Designing a minibinder against a YwqK family antitoxin

The target is a YwqK family antitoxin from a Flavobacteriales toxin-antitoxin system. The binding site is a surface of beta strands and adjoining loops, and the binder is a helical protein of 83 residues. All structures and binding effects here are inferred by computation, not observed in experiments.

Target sequence: MKRLLPVFMILVACGSNEQEVIKENKAEEITVQQQNHSNDDVRMEFADGSPKLVGKMVNGQRSGIWTSYHSNGNKASENEYINGLLNGKTVSYYVDGTIRYIGYYTNNEKDGVWQFFNSDGTEAQTENFSE

Starting binder sequence: MSREELKALMDFLDEIDEEGQREGRIDDETFERMARQFQRENPEQSERQERNLEIIREKVIRLGGLLNYDVRLSILEDVQRSQ

Each mutant is made from the best design so far, and every replacement is in the binder.

The first mutant is L63N+S74L. Leu63, in helix 3, rests against target Leu86, Tyr105 and Asn108, while Ser74, in helix 4, only grazes target Arg62 and Tyr81. If these replacements were made, binding would probably be severely compromised. No reliable pose emerges. Polar asparagine may suit Leu63's largely nonpolar surroundings poorly, though either change could be responsible.

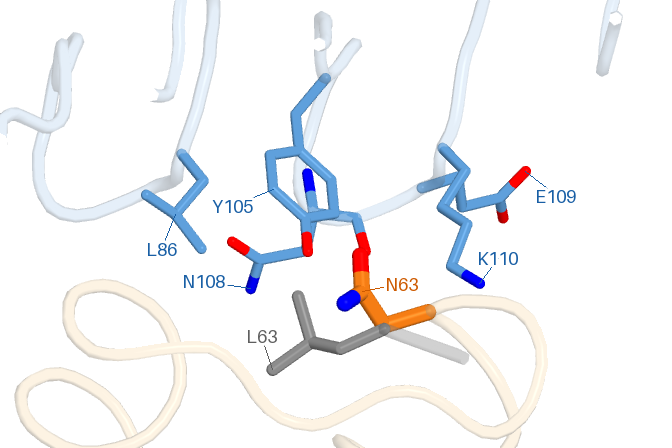
L63N overlaid on the earlier pose near target Leu86, Tyr105 and Asn108, with the old side chain gray, the new one orange and target residues blue. These views use one predicted model apiece and draw its polar contacts as dashes; the discussion ignores those that don't recur across predictions.

R62E+E77L replaces two charged residues. Binder Arg62 forms a salt bridge with target Glu109 and a hydrogen bond to the target's Asn107 backbone; binder Glu77 pairs with target Arg62. Predicted affinity is diminished relative to the best design so far. The pose is uncertain, plausibly because both salt bridges are removed and Glu62 would face another acid.

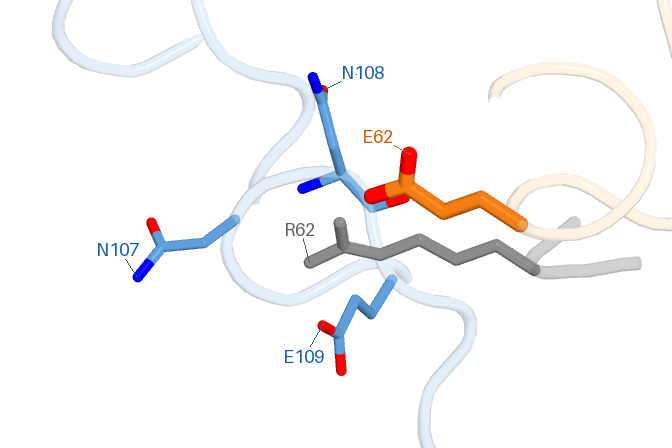
R62E beside target Asn107, Asn108 and Glu109.

L63Y+Y69G changes Leu63, next to target Leu86 and Tyr105, and Tyr69, which lies against target Lys52 and Ser68. The pair appears to strongly disfavor binding in the model. The binder cannot be placed with confidence. Glycine gives up the ring's packing and may loosen helix 4, but the two effects cannot be separated.

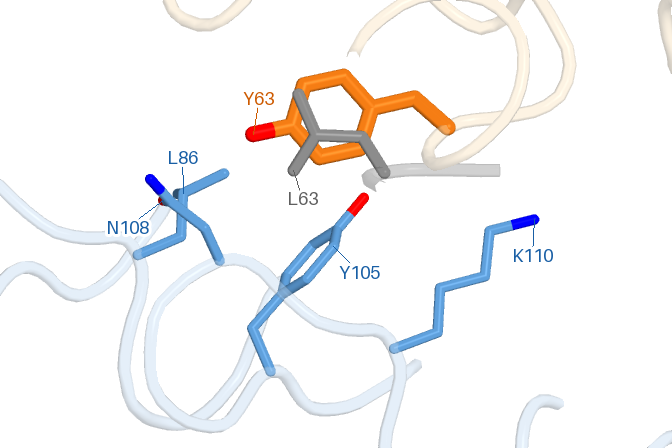
L63Y beside target Leu86, Tyr105 and Asn108.

L67Y+V71Y alters loop residue Leu67, which just brushes target Tyr101, and Val71 in helix 4, which touches target Leu86. This mutant is predicted to perform far worse than the best design so far. It has no dependable pose; two added rings may be more than this space can hold.

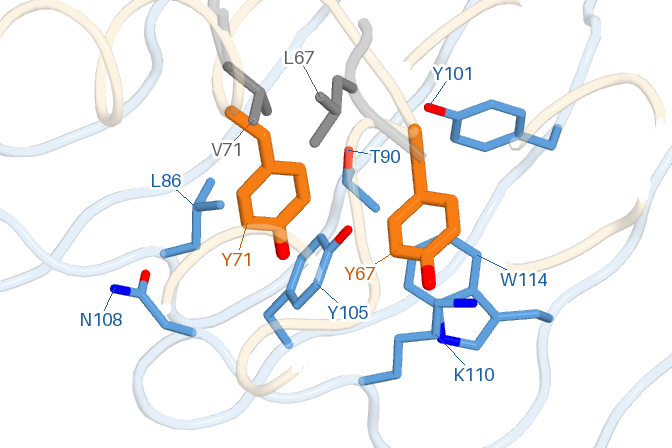
L67Y+V71Y overlaid on the earlier pose near target Leu86, Tyr101 and Tyr105.

Q37E+V71P changes Gln37 in helix 2, which has no lasting target contact, and Val71, the neighbor of target Leu86. The modelled complex binds much less tightly, and its arrangement is unresolved. Proline lacks a backbone hydrogen bond donor and could distort helix 4, making it the likelier cause.

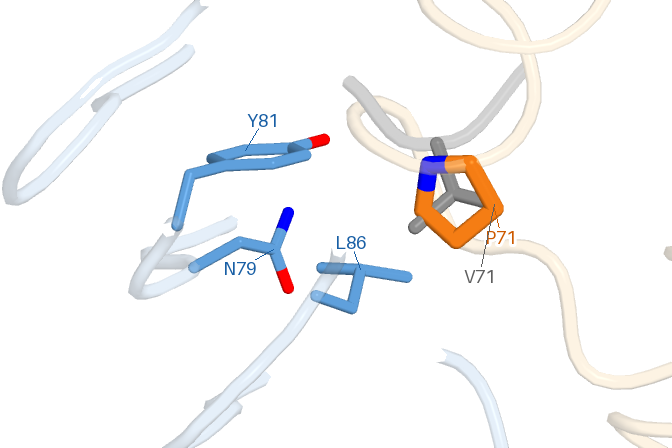
V71P overlaid on the earlier pose near target Asn79, Tyr81 and Leu86.

L66I+V71Q pairs Val71 with Leu66, a loop residue nestled against target Tyr101, Trp114 and Phe116. With these replacements, binding would probably be compromised. No clear pose results. Isoleucine branches close to the backbone and may fit those rings less well, while glutamine would put a polar group beside target Leu86.

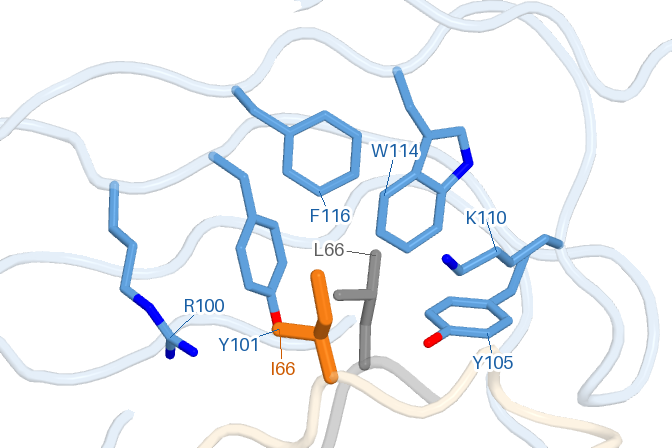
L66I beside target Tyr101, Trp114 and Phe116.

R62F replaces only binder Arg62, the partner of target Glu109 and the Asn107 backbone. Computed affinity falls below that of the best design so far. The pose is again doubtful. Phenylalanine offers neither charge nor a side-chain hydrogen bond, suggesting that bulk cannot substitute for arginine's polar tip.

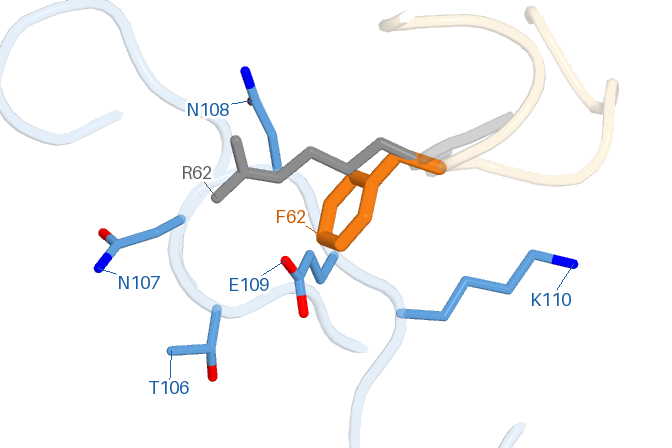
R62F overlaid on the earlier pose near target Asn107, Asn108 and Glu109.

R3Q+S74W changes Arg3 in helix 1, which makes no regular target contact, and Ser74, at the edge of contact with target Arg62 and Tyr81. Together they appear to favor binding in the model, and both are carried forward. The pose shifts, and Trp74 packs against target Arg62, Tyr81, Leu86 and Asn108 while hydrogen bonding to the Gly84 backbone. Gln3 stays off the interface, so the ring probably helps by filling space that serine left empty, although it is not tested alone.

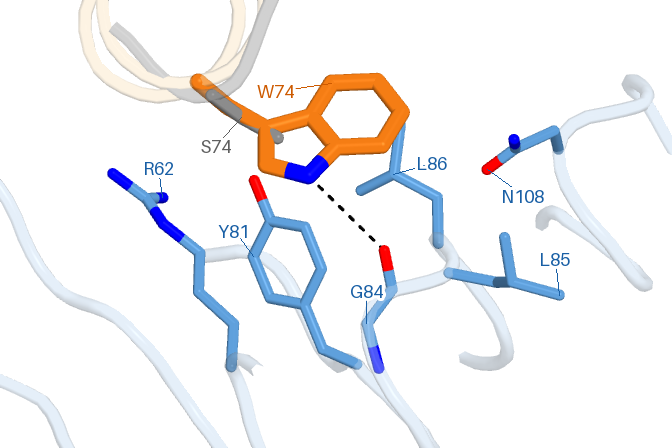
S74W among target Arg62, Tyr81, Gly84, Leu86 and Asn108.

L63Y+N68Q changes Leu63, still against target Leu86, Tyr105 and Asn108, and loop residue Asn68, which hydrogen bonds to target Asn79, Thr90 and Tyr101. This mutant is expected to perform far worse than the best design so far. No trustworthy pose is found. Glutamine's extra carbon could push the amide out of register, though Tyr63 may also contribute.

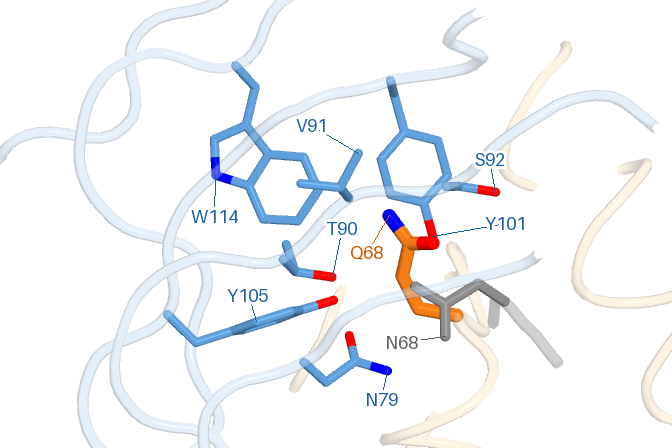
N68Q overlaid on the earlier pose near target Asn79, Thr90 and Tyr101.

N68I alters Asn68 alone, with its three hydrogen bonding partners and its contact with target Ser77. The complex is predicted to bind much less tightly. The binder finds no settled position. Isoleucine is similar in size but cannot make side-chain hydrogen bonds, so that polar network probably matters greatly.

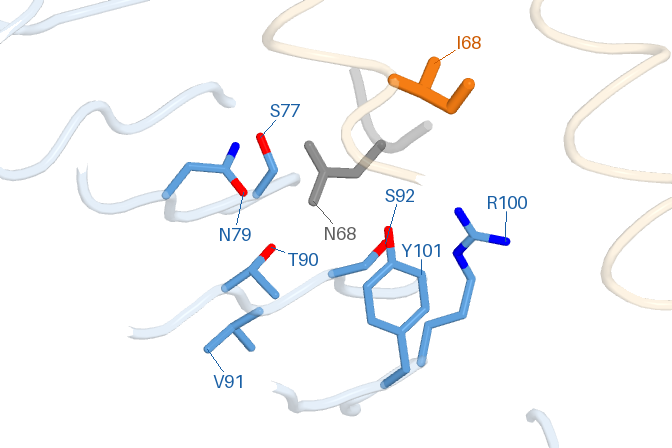
N68I overlaid on the earlier pose near target Ser77, Asn79, Thr90 and Tyr101.

D14E+W74Y changes Asp14 in helix 1, which has no consistent target contact, and Trp74, set among target Arg62, Tyr81, Leu86 and Asn108. If both were made, binding would probably improve, so both are kept. Tyr74 preserves that packing and the bond to the target's Gly84 backbone, and adds a hydrogen bond to target Asn108. Elsewhere, Leu63 regains a backbone bond to target Tyr105 and Asp70 loses one to target Ser77. Glu14 makes no steady contact, so tyrosine's hydroxyl is a plausible but unproven explanation.

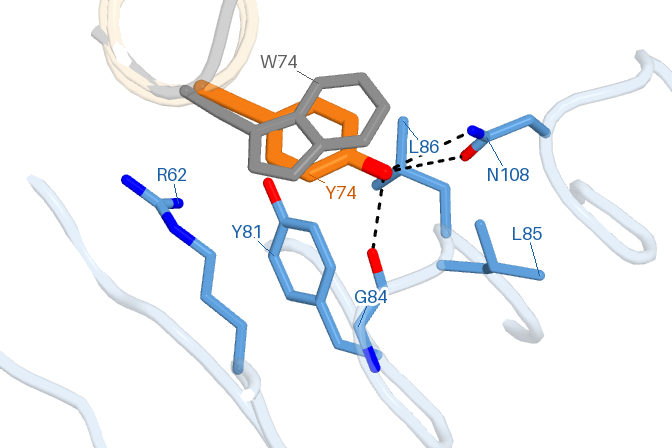
W74Y near target Tyr81, Gly84, Leu86 and Asn108, with the old binder overlaid on the new pose.

S2H+Y74R replaces Ser2, which has no stable target contact, and Tyr74, bonded to target Gly84 and Asn108. Predicted affinity is greatly diminished. His2 stays off the interface, while Arg74 loses most of the ring's contacts and lies close to target Arg62. The pose shifts, and Asn68 loses a hydrogen bond to target Tyr101. Repulsion between the arginines probably compounds the lost packing.

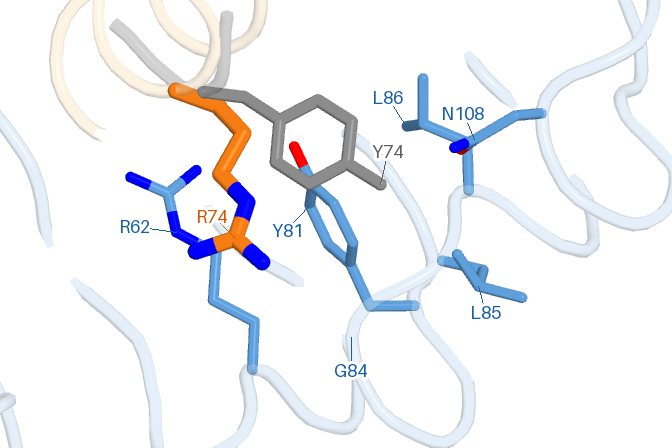
Y74R near target Arg62, Tyr81 and Leu86.

D70P+L76F changes two helix 4 residues. Asp70 forms a salt bridge with target Arg62 and hydrogen bonds to target Asn79 and Tyr81; Leu76 only skims target Ile10. The pair appears to strongly disfavor binding in the model. No convincing pose remains. Proline can make none of aspartate's polar bonds, which makes it the main suspect.

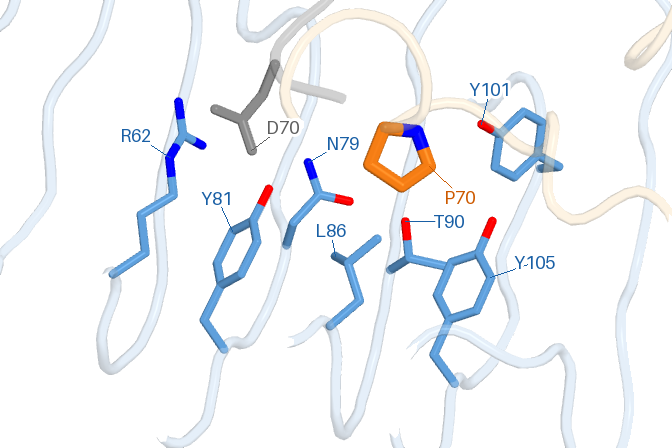
D70P overlaid on the earlier pose near target Arg62, Asn79 and Tyr81.

L66M replaces only the leucine against target Tyr101, Trp114 and Phe116. This mutant is predicted to perform better and becomes the best design so far. In a shifted pose, Met66 touches the same rings and adds a backbone hydrogen bond to target Tyr101. Its flexible, unbranched side chain may let the loop settle more snugly.

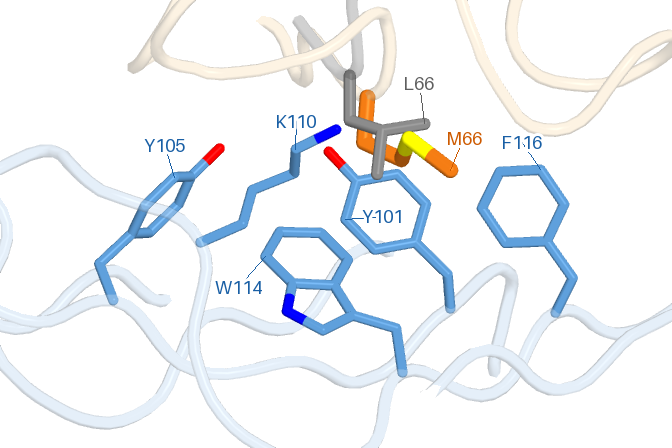
L66M against target Tyr101, Trp114 and Phe116.

R62H+G64Q changes binder Arg62, paired with target Glu109, and loop residue Gly64, which lightly touches target Lys110. The modelled complex binds much less tightly. His62 touches target Glu109 without a salt bridge, and Gln64 leans on target Lys110. The binder moves, and Leu63 and Met66 lose their backbone bonds to the target. Lost charge and a less flexible loop could each contribute.

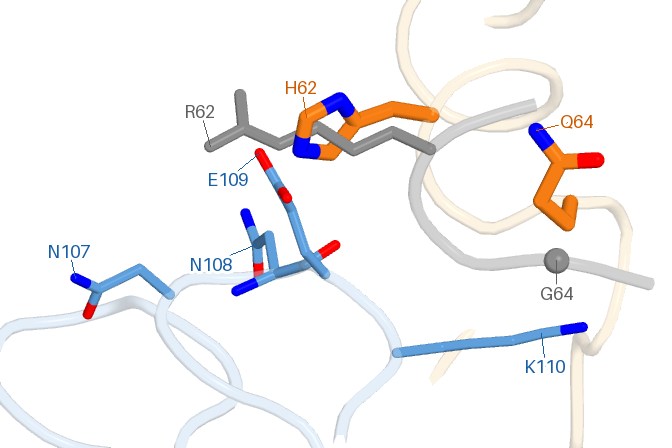
R62H+G64Q beside target Asn108, Glu109 and Lys110.

Q21W replaces a helix 1 glutamine that now hydrogen bonds to target Tyr94, Arg100 and the Phe117 backbone. With this replacement, binding would probably improve, and it is carried forward. The pose adjusts as Trp21 spreads across target Arg100, Phe116, Phe117, Asn118 and Ala124. It also bonds to the target's Arg100 backbone and, through its own backbone, to target Gln125. The broad ring seems to more than repay the lost glutamine bonds.

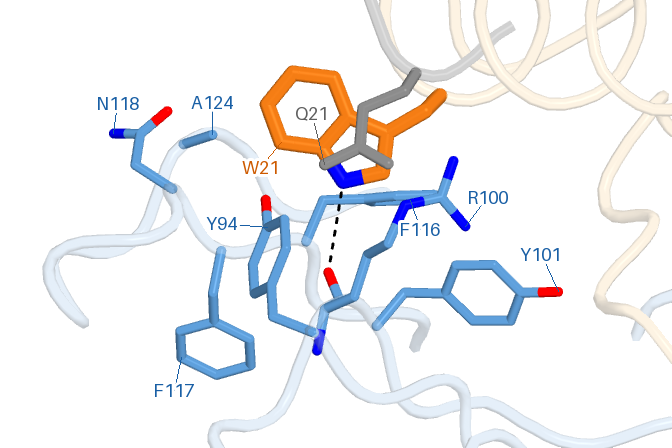
Q21W among target Arg100, Phe116, Phe117, Asn118 and Ala124.

L63Y+L73F changes Leu63, against target Leu86, Tyr105 and Asn108, and Leu73 in helix 4, in faint contact with target Leu53 and Arg62. Predicted affinity is about the same, and neither replacement is kept. Tyr63 retains the packing but loses the backbone bond to target Tyr105, while Phe73 reaches target Met44, Lys52 and Leu53. The pose shifts and Trp21 loses its hydrogen bonds, so gains and losses may cancel. Tyrosine can fit at 63 here, which cautions against blaming it alone in earlier pairs.

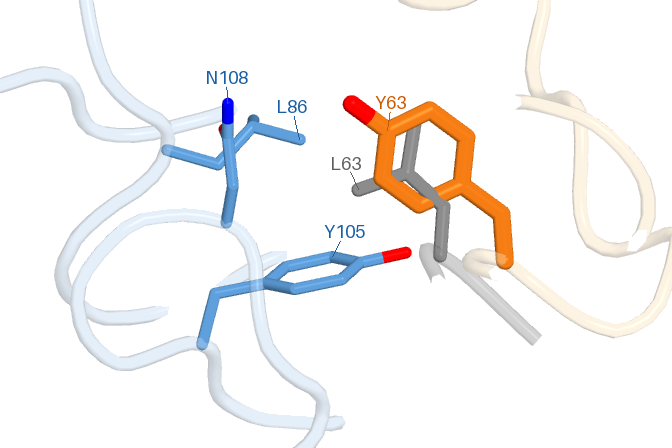
L63Y beside target Leu86, Tyr105 and Asn108.

E77L replaces the glutamate that pairs with target Arg62 and now also touches target Phe8. Taken on its own, it appears to strongly disfavor binding in the model. Leu77 holds no lasting contact, and as the pose shifts, Met66 and Tyr74 each lose a hydrogen bond to the target. The salt bridge probably steadies the interface beyond its own position.

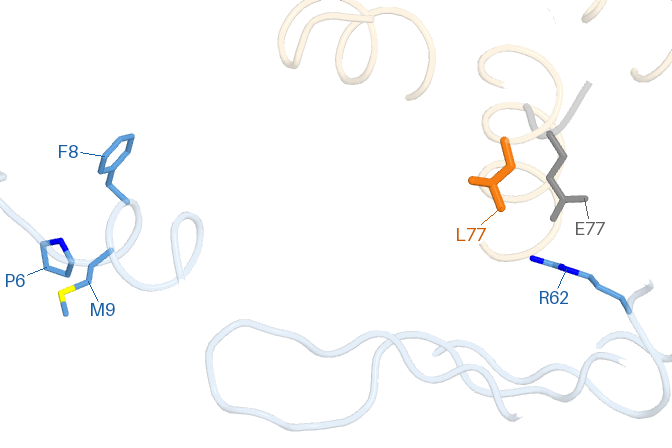
E77L near target Phe8 and Arg62.

The best design overall carries R3Q+D14E+Q21W+L66M+S74Y. It is predicted to bind far better than the starting binder, with a confidently modelled interface.

Final binder sequence: MSQEELKALMDFLEEIDEEGWREGRIDDETFERMARQFQRENPEQSERQERNLEIIREKVIRLGGMLNYDVRLYILEDVQRSQ

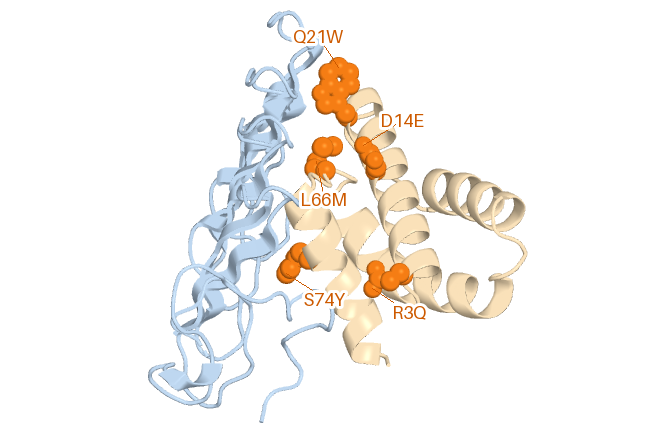
The final complex, with the target pale blue, the binder pale orange and side chains that differ from the start shown as orange spheres.

For this target, the predictions favor nonpolar packing around a precise polar core. They favor tryptophan at binder position 21, against target Arg100 and Phe116; flexible methionine at 66, against target Tyr101, Trp114 and Phe116; and an aromatic residue at 74, probably best as tyrosine, beside target Tyr81 and Leu86. They also favor keeping Asn68 for its hydrogen bonds, binder Arg62 opposite target Glu109, and Glu77 opposite target Arg62. Asp70, Leu63, Tyr69 and Val71 look worth keeping too, though they were changed only in pairs.

The predictions argue against removing those salt bridges or putting a nonpolar residue at 68. With less certainty, they also discourage positive charge at 74, proline at 70 or 71, glycine at 69, and large or polar side chains at 71.